# An antibody against a Fis family regulator, mutant by mutant

Let's begin with a tryptophan. It sat on a strand of our target, a bacterial Fis family transcriptional regulator, with two of the antibody's heavy-chain loops resting against it. Neighbouring helices supplied most of the remaining site.

Here is the target: MRKTDKKRENALRTVLTDVCEIAQREYRGFEWLTHLVNYENFPRSLKIICIFNTNADLEQADTSALSELIRENLASIEVKIKDINQHVRFDTEEMCEYENNGKWNERLQ

And here is the starting antibody Fv: VH: QVQLQQSGPRLVRPSQTLSLTCAISGDSITDFLASWSWIRQSPSRGLEWLGRTYYHNEWENEYAVSVKSRITVNPDTSRNQFTLQLNSVTPEDTALYYCARLDNLYPPEKGAYWGQGTLVTVSS VL: QSALTQPASVSGSPGQSITISCTGTSSDVGSRAVFTWYQQHPDKAPKVLLYYNSRRGSGVSSRFSGSKSGNTASLTISGLQAEDQADYHCSSQLGDGTLVFGGGTKLTVL

The predicted pose of the binder on its target:
């Protein structure tokens, strides 16, 4: 990883930790998030994957507000996203259990 | 069930390189939701995270500032294992060494698994 | 000095409640820090007790609870039992992606 990509990765970690703290506090059933990125195609390749416990919790969540929170935090570290909906994905532990026996490696590939 | 099995020498001479291996079963070292860490414990310093490796389209490493100039953590995908190399050891490196799988997600602690521990003594 | 400060020891009697603190002592551990608590019995690897400040690990009794205020995390053990006698460690991830542990707290049940 290049020095500049390392700085980007550290900055992403910082703001996504903040996003996770807010989401845990304000979104019922929010469990965890992760990011996937290929720095050879940045920021287009950046994906943020947000995981809720149940489908019911996800249905009740204001996912547009959560996506906007993510966009704002990315902007604070100079990562400017034109269409945040192309970069944020929502899923549930319940659906992963049902479709993939709880194996996120298979589901998120 | 994820299991981590450690191996390596128990005695290392000062100025030599400490090398330990951690073999993984029940998960892949390329699991992008995992990171693979070395942590040591001594009476004087308690628990001390040394460094990690993880796969995120390419291999990434982070190292603790205290050991950054002496440490390497290497993955071996063909054997599904990772190693610790700590150069130029002194008696202060005497500790109980653990490998661990930590989540590579937010928050990172959800799925922690630890090896059995290896007591390494650095002495002439 | 660790970036996270814990008391070296605490003690309590069976049935009591005790609280162990963990405080960030450097600018690298800010008010948004997220803390993990580990329990460690003699000759065993640490086990996750609480993660994400207050979420209990798998199989962890509801007698263990956690909270955070600013850069200080608290672990509370209610209904203290003899088997709670152990070392307790807090940890947090720093902004540069590195992980730090507190110095540990030895809990004695009298």
């Amino acid at each position: 990883m290049r020095k500049t990509d390392k700085k980007r990765e550290n900055a992403l970690r910082t703001v996504l930790t903040d996003v996770c703290e807010i989401a845990q506090r304000e979104y019922r059933g929010f469990e965890w998030l992760t990011h996937l990125v290929n720095y050879e195609n940045f920021p287009r390749s950046l994906k943020i994957i947000c995981i809720f416990n149940t489908n019911a919790d996800l249905e009740q969540a204001d996912t547009s507000a959560l996506s906007e929170l993510i966009r704002e935090n990315l902007a604070s570290i100079e990562v400017k996203i034109k269409d945040i909906n192309q970069h944020v994905r929502f899923d549930t532990e319940e659906m992963c259990e049902y479709e993939n026996n709880g194996k996120w490696n298979e589901r998120l590939q | 069930q994820v299991q981590l099995q450690q191996s390596g020498p128990r005695l290392v001479r000062p100025s030599q390189t400490l090398s330990l291996t951690c073999a993984i079963s029940g998960d892949s070292i390329t699991d992008f939701l995992a990171s693979w860490s070395w942590i040591r414990q001594s009476p004087s310093r308690g628990l001390e995270w040394l460094g990690r490796t993880y796969y995120h389209n390419e291999w990434e490493n982070e190292y603790a500032v205290s050991v950054k100039s002496r440490i390497t953590v290497n993955p071996d995908t063909s054997r599904n294992q990772f190693t610790l190399q700590l150069n130029s050891v002194t008696p202060e490196d005497t500790a109980l060494y653990y490998c661990a799988r930590l989540d590579n997600l937010y928050p990172p602690e959800k799925g922690a698994y630890w090896g059995q521990g290896t007591l390494v003594t650095v002495s002439s | 000095q660790s970036a996270l400060t814990q008391p070296a020891s605490v003690s309590g009697s069976p049935g009591q409640s005790i609280t162990i603190s963990c405080t960030g002592t450097s600018s690298d551990v800010g008010s948004r820090a997220v803390f993990t608590w580990y329990q460690q019995h003699p000759d065993k690897a640490p086990k996750v007790l609480l993660y994400y400040n207050s979420r209990r690990g798998s199989g962890v009794s509801s007698r263990f609870s956690g909270s955070k205020s600013g850069n200080t995390a608290s672990l509370t053990i209610s209904g203290l039992q003899a088997e709670d006698q152990a070392d307790y460690h807090c940890s947090s991830q720093l902004g540069d992606g590195t992980l730090v542990f507190g110095g540990g707290t030895k809990l004695t049940v009298l």

I'll number residues sequentially along each chain, without an antibody scheme. Every structure was generated by a model, and every binding effect was predicted from those structures rather than measured. Each mutant was built on, and compared with, the best design so far, which I'll call the incumbent.

## Heavy D31Q + K110S

This mutant's predicted grip on the target was far looser than before. In CDR-H1, Gln31 lay against target Asn105, as the aspartate had. In CDR-H3, Ser110 gave up the lysine's faint contacts with target Glu31, Trp32 and Glu93. Nearby, heavy Tyr106 lost its backbone hydrogen bond to target Leu33, suggesting a disturbed loop, though this pair couldn't tell us which mutation was responsible.

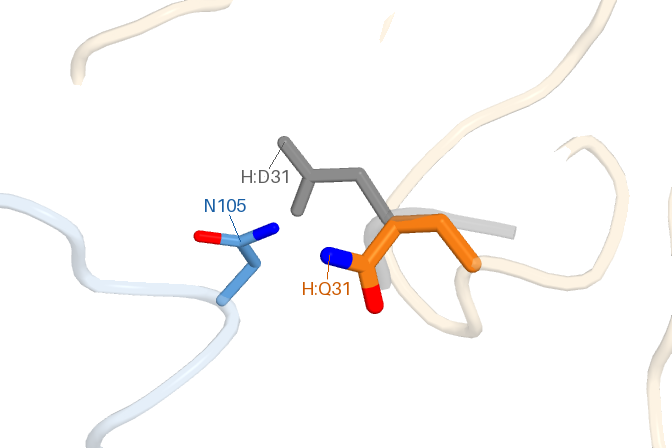
Heavy D31Q beside target Asn105, with the old side chain gray, the new one orange and the target blue. These views use one predicted model apiece and draw its polar contacts as dashes; a bond that most other predictions lack is treated as absent in the text.

## Heavy L105S + P108R

With these CDR-H3 mutations in place, predicted binding rose sharply. Leu105 had rested on target Trp32, whereas serine only grazed that strand. Pro108 had no steady partner, whereas arginine lay against target Arg13, despite their shared positive charge. Arginines can stack, and replacing proline may have let the loop settle, but that is inference. Both mutations went into the new incumbent.

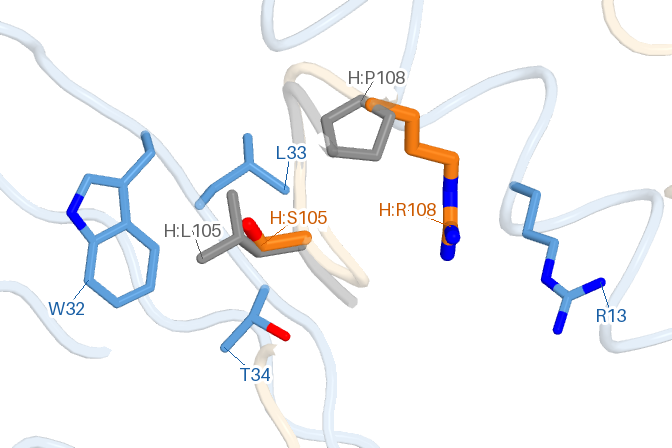
Heavy L105S + P108R with target Arg13, Trp32, Leu33 and Thr34.

## Light G97Y

Light G97Y was about binding-neutral in the prediction. The CDR-L3 glycine had skimmed target Asn10 and Arg13. Tyrosine pressed against both and hydrogen-bonded to target Thr14. Notice that these extra contacts brought no clear benefit, so the incumbent stayed.

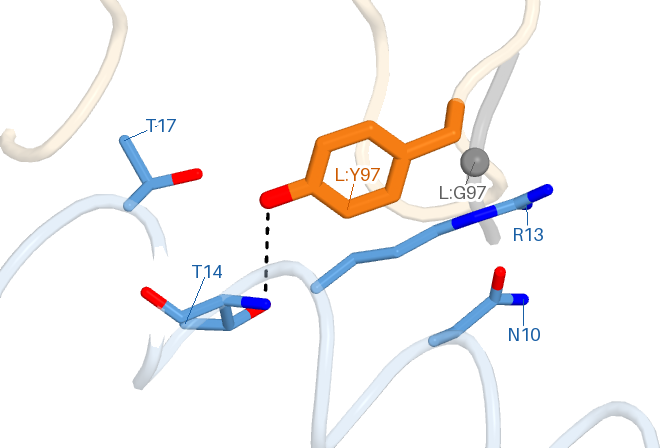
Light G97Y with target Asn10, Arg13, Thr14 and Thr17.

## Heavy D31Q

Per the model, binding after heavy D31Q alone moved downward from the incumbent. Here Asp31 had both touched target Asn105 and hydrogen-bonded to it. Glutamine kept the touch but lost the bond. The shorter, charged aspartate probably suited that amide better, and it was retained.

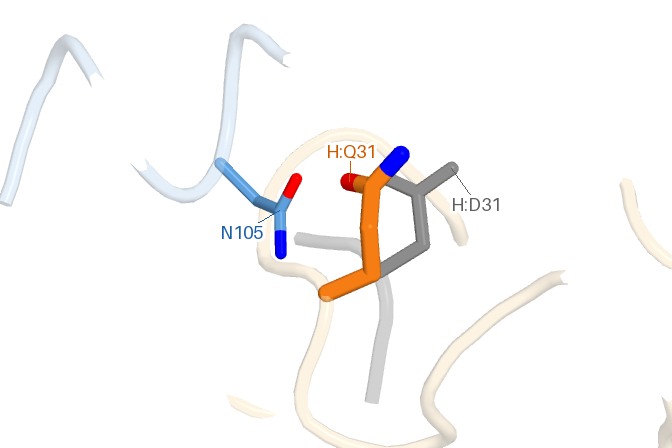
Heavy D31Q with target Asn105.

## Heavy E58R

The heavy E58R mutant's modelled grip was tighter than before, and it became the incumbent. At this CDR-H2 position, glutamate and arginine alike only brushed target Met1, so these contacts didn't explain the gain. Perhaps a positive charge better suited the surrounding surface.

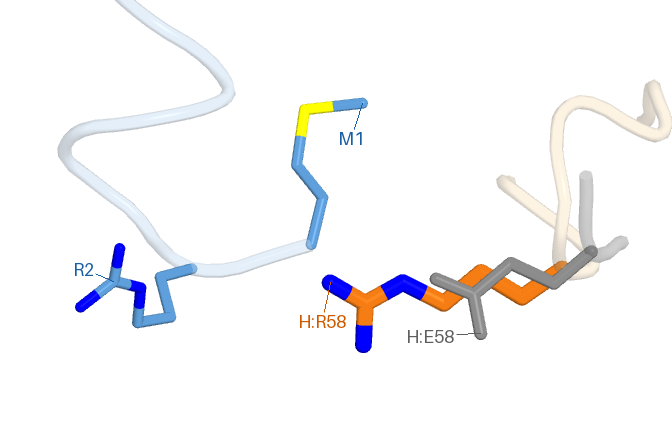
Heavy E58R with target Met1 and Arg2.

## Heavy S105N + Y106S

With this pair in place, computed binding fell steeply. Consider what heavy Tyr106 had been doing. It lay between target helix residues Arg13, Leu16, Thr17 and Cys20 and the strand from Leu33 to His35, hydrogen-bonding to His35 and the Leu33 backbone. Serine reached only target Trp32 and Thr34, while heavy position 105 traded target Trp32 for His35. Losing the ring was the likeliest cause, although neither mutation was tested alone.

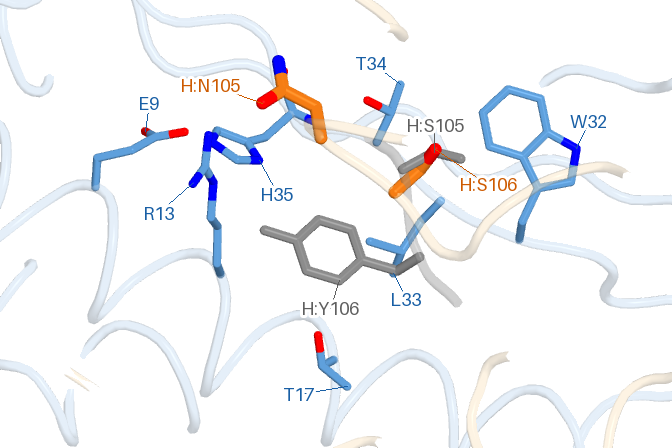
Heavy S105N + Y106S with target residues including Arg13, Thr17, Trp32 and His35.

## Heavy E109Q

Heavy E109Q was a predicted loss for binding. Neither side chain made steady contact with the target, yet heavy Ser105 left target Trp32, and heavy Asp31 lost its hydrogen bond to target Asn105. The glutamate's charge may have helped indirectly, by shaping CDR-H3.

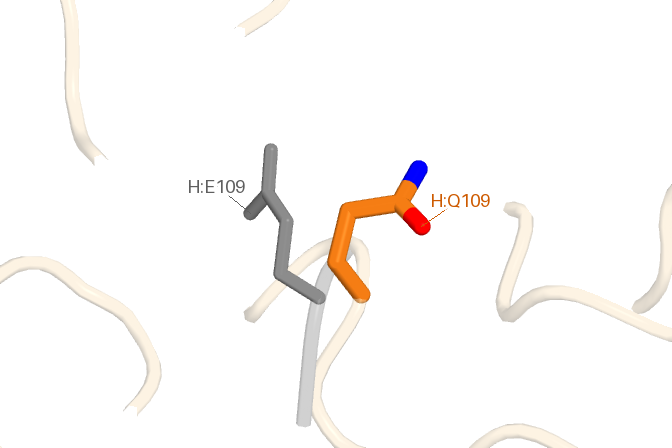
Heavy E109Q, with no target residue close enough to draw.

## Heavy F32I + S105L

The model put binding after these mutations below the incumbent's. In CDR-H1, Phe32 had nestled against target Leu36, Asn105 and Leu108, with a backbone hydrogen bond to Asn105. Isoleucine kept only Leu108. Leucine, back at heavy position 105, lost serine's contact with target Trp32 and scarcely reached Thr34. Either mutation could have contributed.

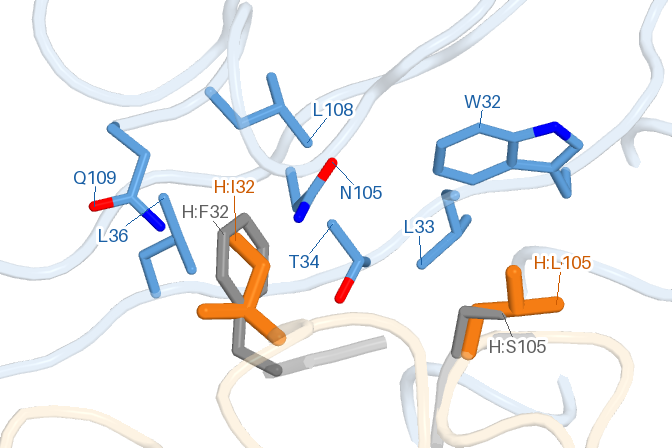
Heavy F32I + S105L with target residues including Trp32, Thr34, Leu36, Asn105 and Leu108.

## Heavy R58Y

This mutant's predicted hold was far looser than the incumbent's. Tyrosine actually made fuller contact with target Met1 than arginine had, but heavy Asp31 and Phe32 both lost their hydrogen bonds to target Asn105. Since arginine had now outranked both an acidic and an aromatic residue, I'd infer a preference for positive charge here.

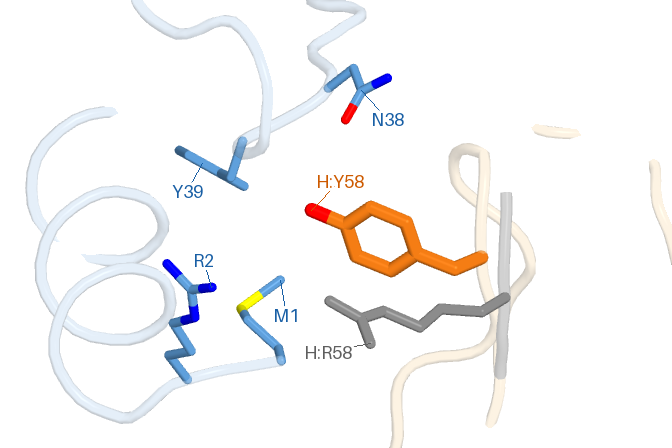
Heavy R58Y with target Met1, Arg2, Asn38 and Tyr39.

## Heavy E60I

With heavy E60I in place, modelled binding fell. The CDR-H2 glutamate had leaned on target Met1 and hydrogen-bonded to its backbone. Isoleucine preserved the packing, but a hydrocarbon side chain cannot make that bond, which plausibly accounted for the drop.

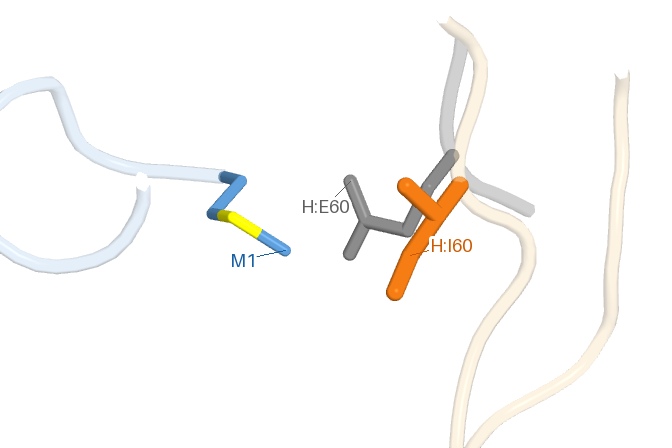
Heavy E60I with target Met1.

## Light R32T

Light R32T was a loss for predicted binding. Arg32, in CDR-L1, had formed a salt bridge with target Asp18. Threonine, short and uncharged, made only glancing contact with target Thr14 and Asp18. That acidic spot on the helix apparently favored a long, positive partner.

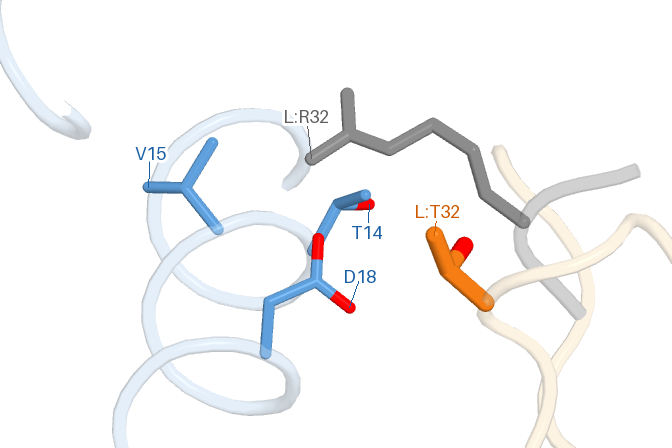
Light R32T with target Thr14, Val15 and Asp18.

## Light G95N

According to the model, light G95N moved binding downward. Both glycine and asparagine only just reached target Asn10, but neighbouring light Asp96 lost its backbone hydrogen bond to that residue, and more distant contacts shifted too. Glycine may have allowed a CDR-L3 shape that a side chain disturbed.

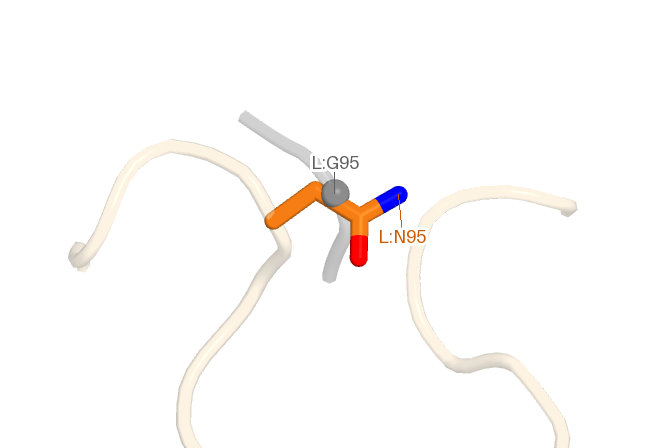
Light G95N, with no target residue near enough to draw.

## Heavy F32E + light Y51F

The computed grip of this mutant was looser than before. Heavy Glu32 still met target Leu36, but lost phenylalanine's contacts with target Asn105 and Leu108. In the light framework, Phe51 gave up the tyrosine's faint contact with target Gln24. A carboxylate seemed a poor match for a leucine patch, though the two mutations' effects couldn't be separated.

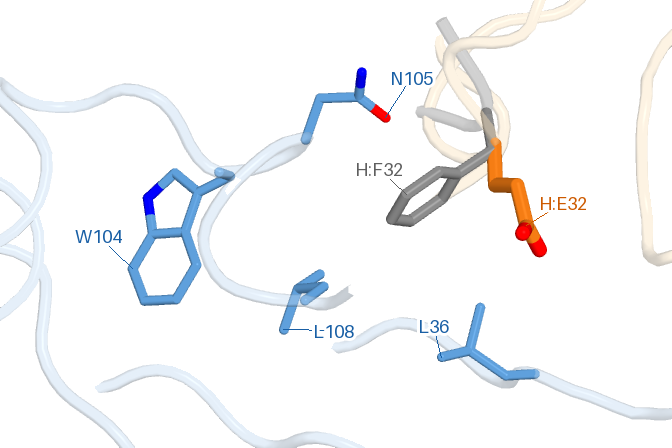
Heavy F32E with target Leu36, Trp104, Asn105 and Leu108.

## Light Q93Y

With light Q93Y in place, predicted binding rose, giving a new incumbent. The CDR-L3 glutamine had grazed target Arg13, while tyrosine had no steady target partner. Elsewhere, heavy Ser105 gained contact with target Thr34, and heavy Tyr106 lost contact with target Thr17. Those shifts offered no clear explanation, and the benefit may have been indirect.

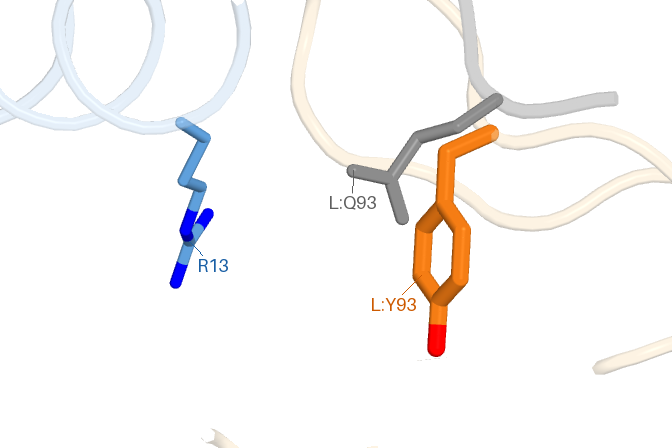
Light Q93Y with target Arg13.

## What the target asked of a binder

So where did we end up? The best design carried heavy E58R + L105S + P108R and light Q93Y. It was predicted to bind far better than the start, with a confidently modelled interface.

Here is its sequence: VH: QVQLQQSGPRLVRPSQTLSLTCAISGDSITDFLASWSWIRQSPSRGLEWLGRTYYHNRWENEYAVSVKSRITVNPDTSRNQFTLQLNSVTPEDTALYYCARLDNSYPREKGAYWGQGTLVTVSS VL: QSALTQPASVSGSPGQSITISCTGTSSDVGSRAVFTWYQQHPDKAPKVLLYYNSRRGSGVSSRFSGSKSGNTASLTISGLQAEDQADYHCSSYLGDGTLVFGGGTKLTVL

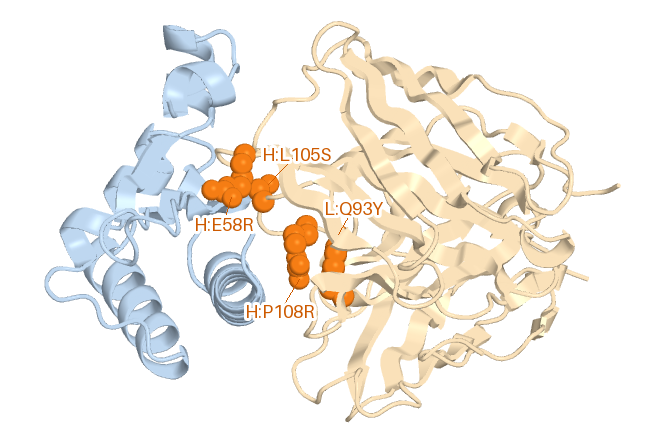
The whole final complex, with the target pale blue, the antibody pale orange and side chains that differ from the start as orange spheres.

First, the predictions favored aromatic anchors: heavy Tyr106 between the target's helix and strand, and heavy Phe32 against target Leu36 and Leu108. Every mutant replacing either fared worse, although each carried a second mutation. Our opening tryptophan, target Trp32, was covered by heavy Leu33, Ser105 and Pro107, and that small serine was favored in combination with heavy Arg108.

Second, they favored polar partners with suitable charge and reach. Heavy Asp31 hydrogen-bonded to target Asn105, and heavy Glu60 to the target Met1 backbone. Light Arg32 formed a salt bridge with target Asp18, and in the final model heavy Arg58 formed one with target Glu40, a possible reason for the preference there.

Finally, they favored heavy Glu109, light Gly95 and light Tyr93, despite little or no target contact. On these predictions, I'd avoid shrinking the anchors, trading hydrogen bonds or salt bridges for bare packing, or assuming that a loop residue is free to change because it hardly meets the target.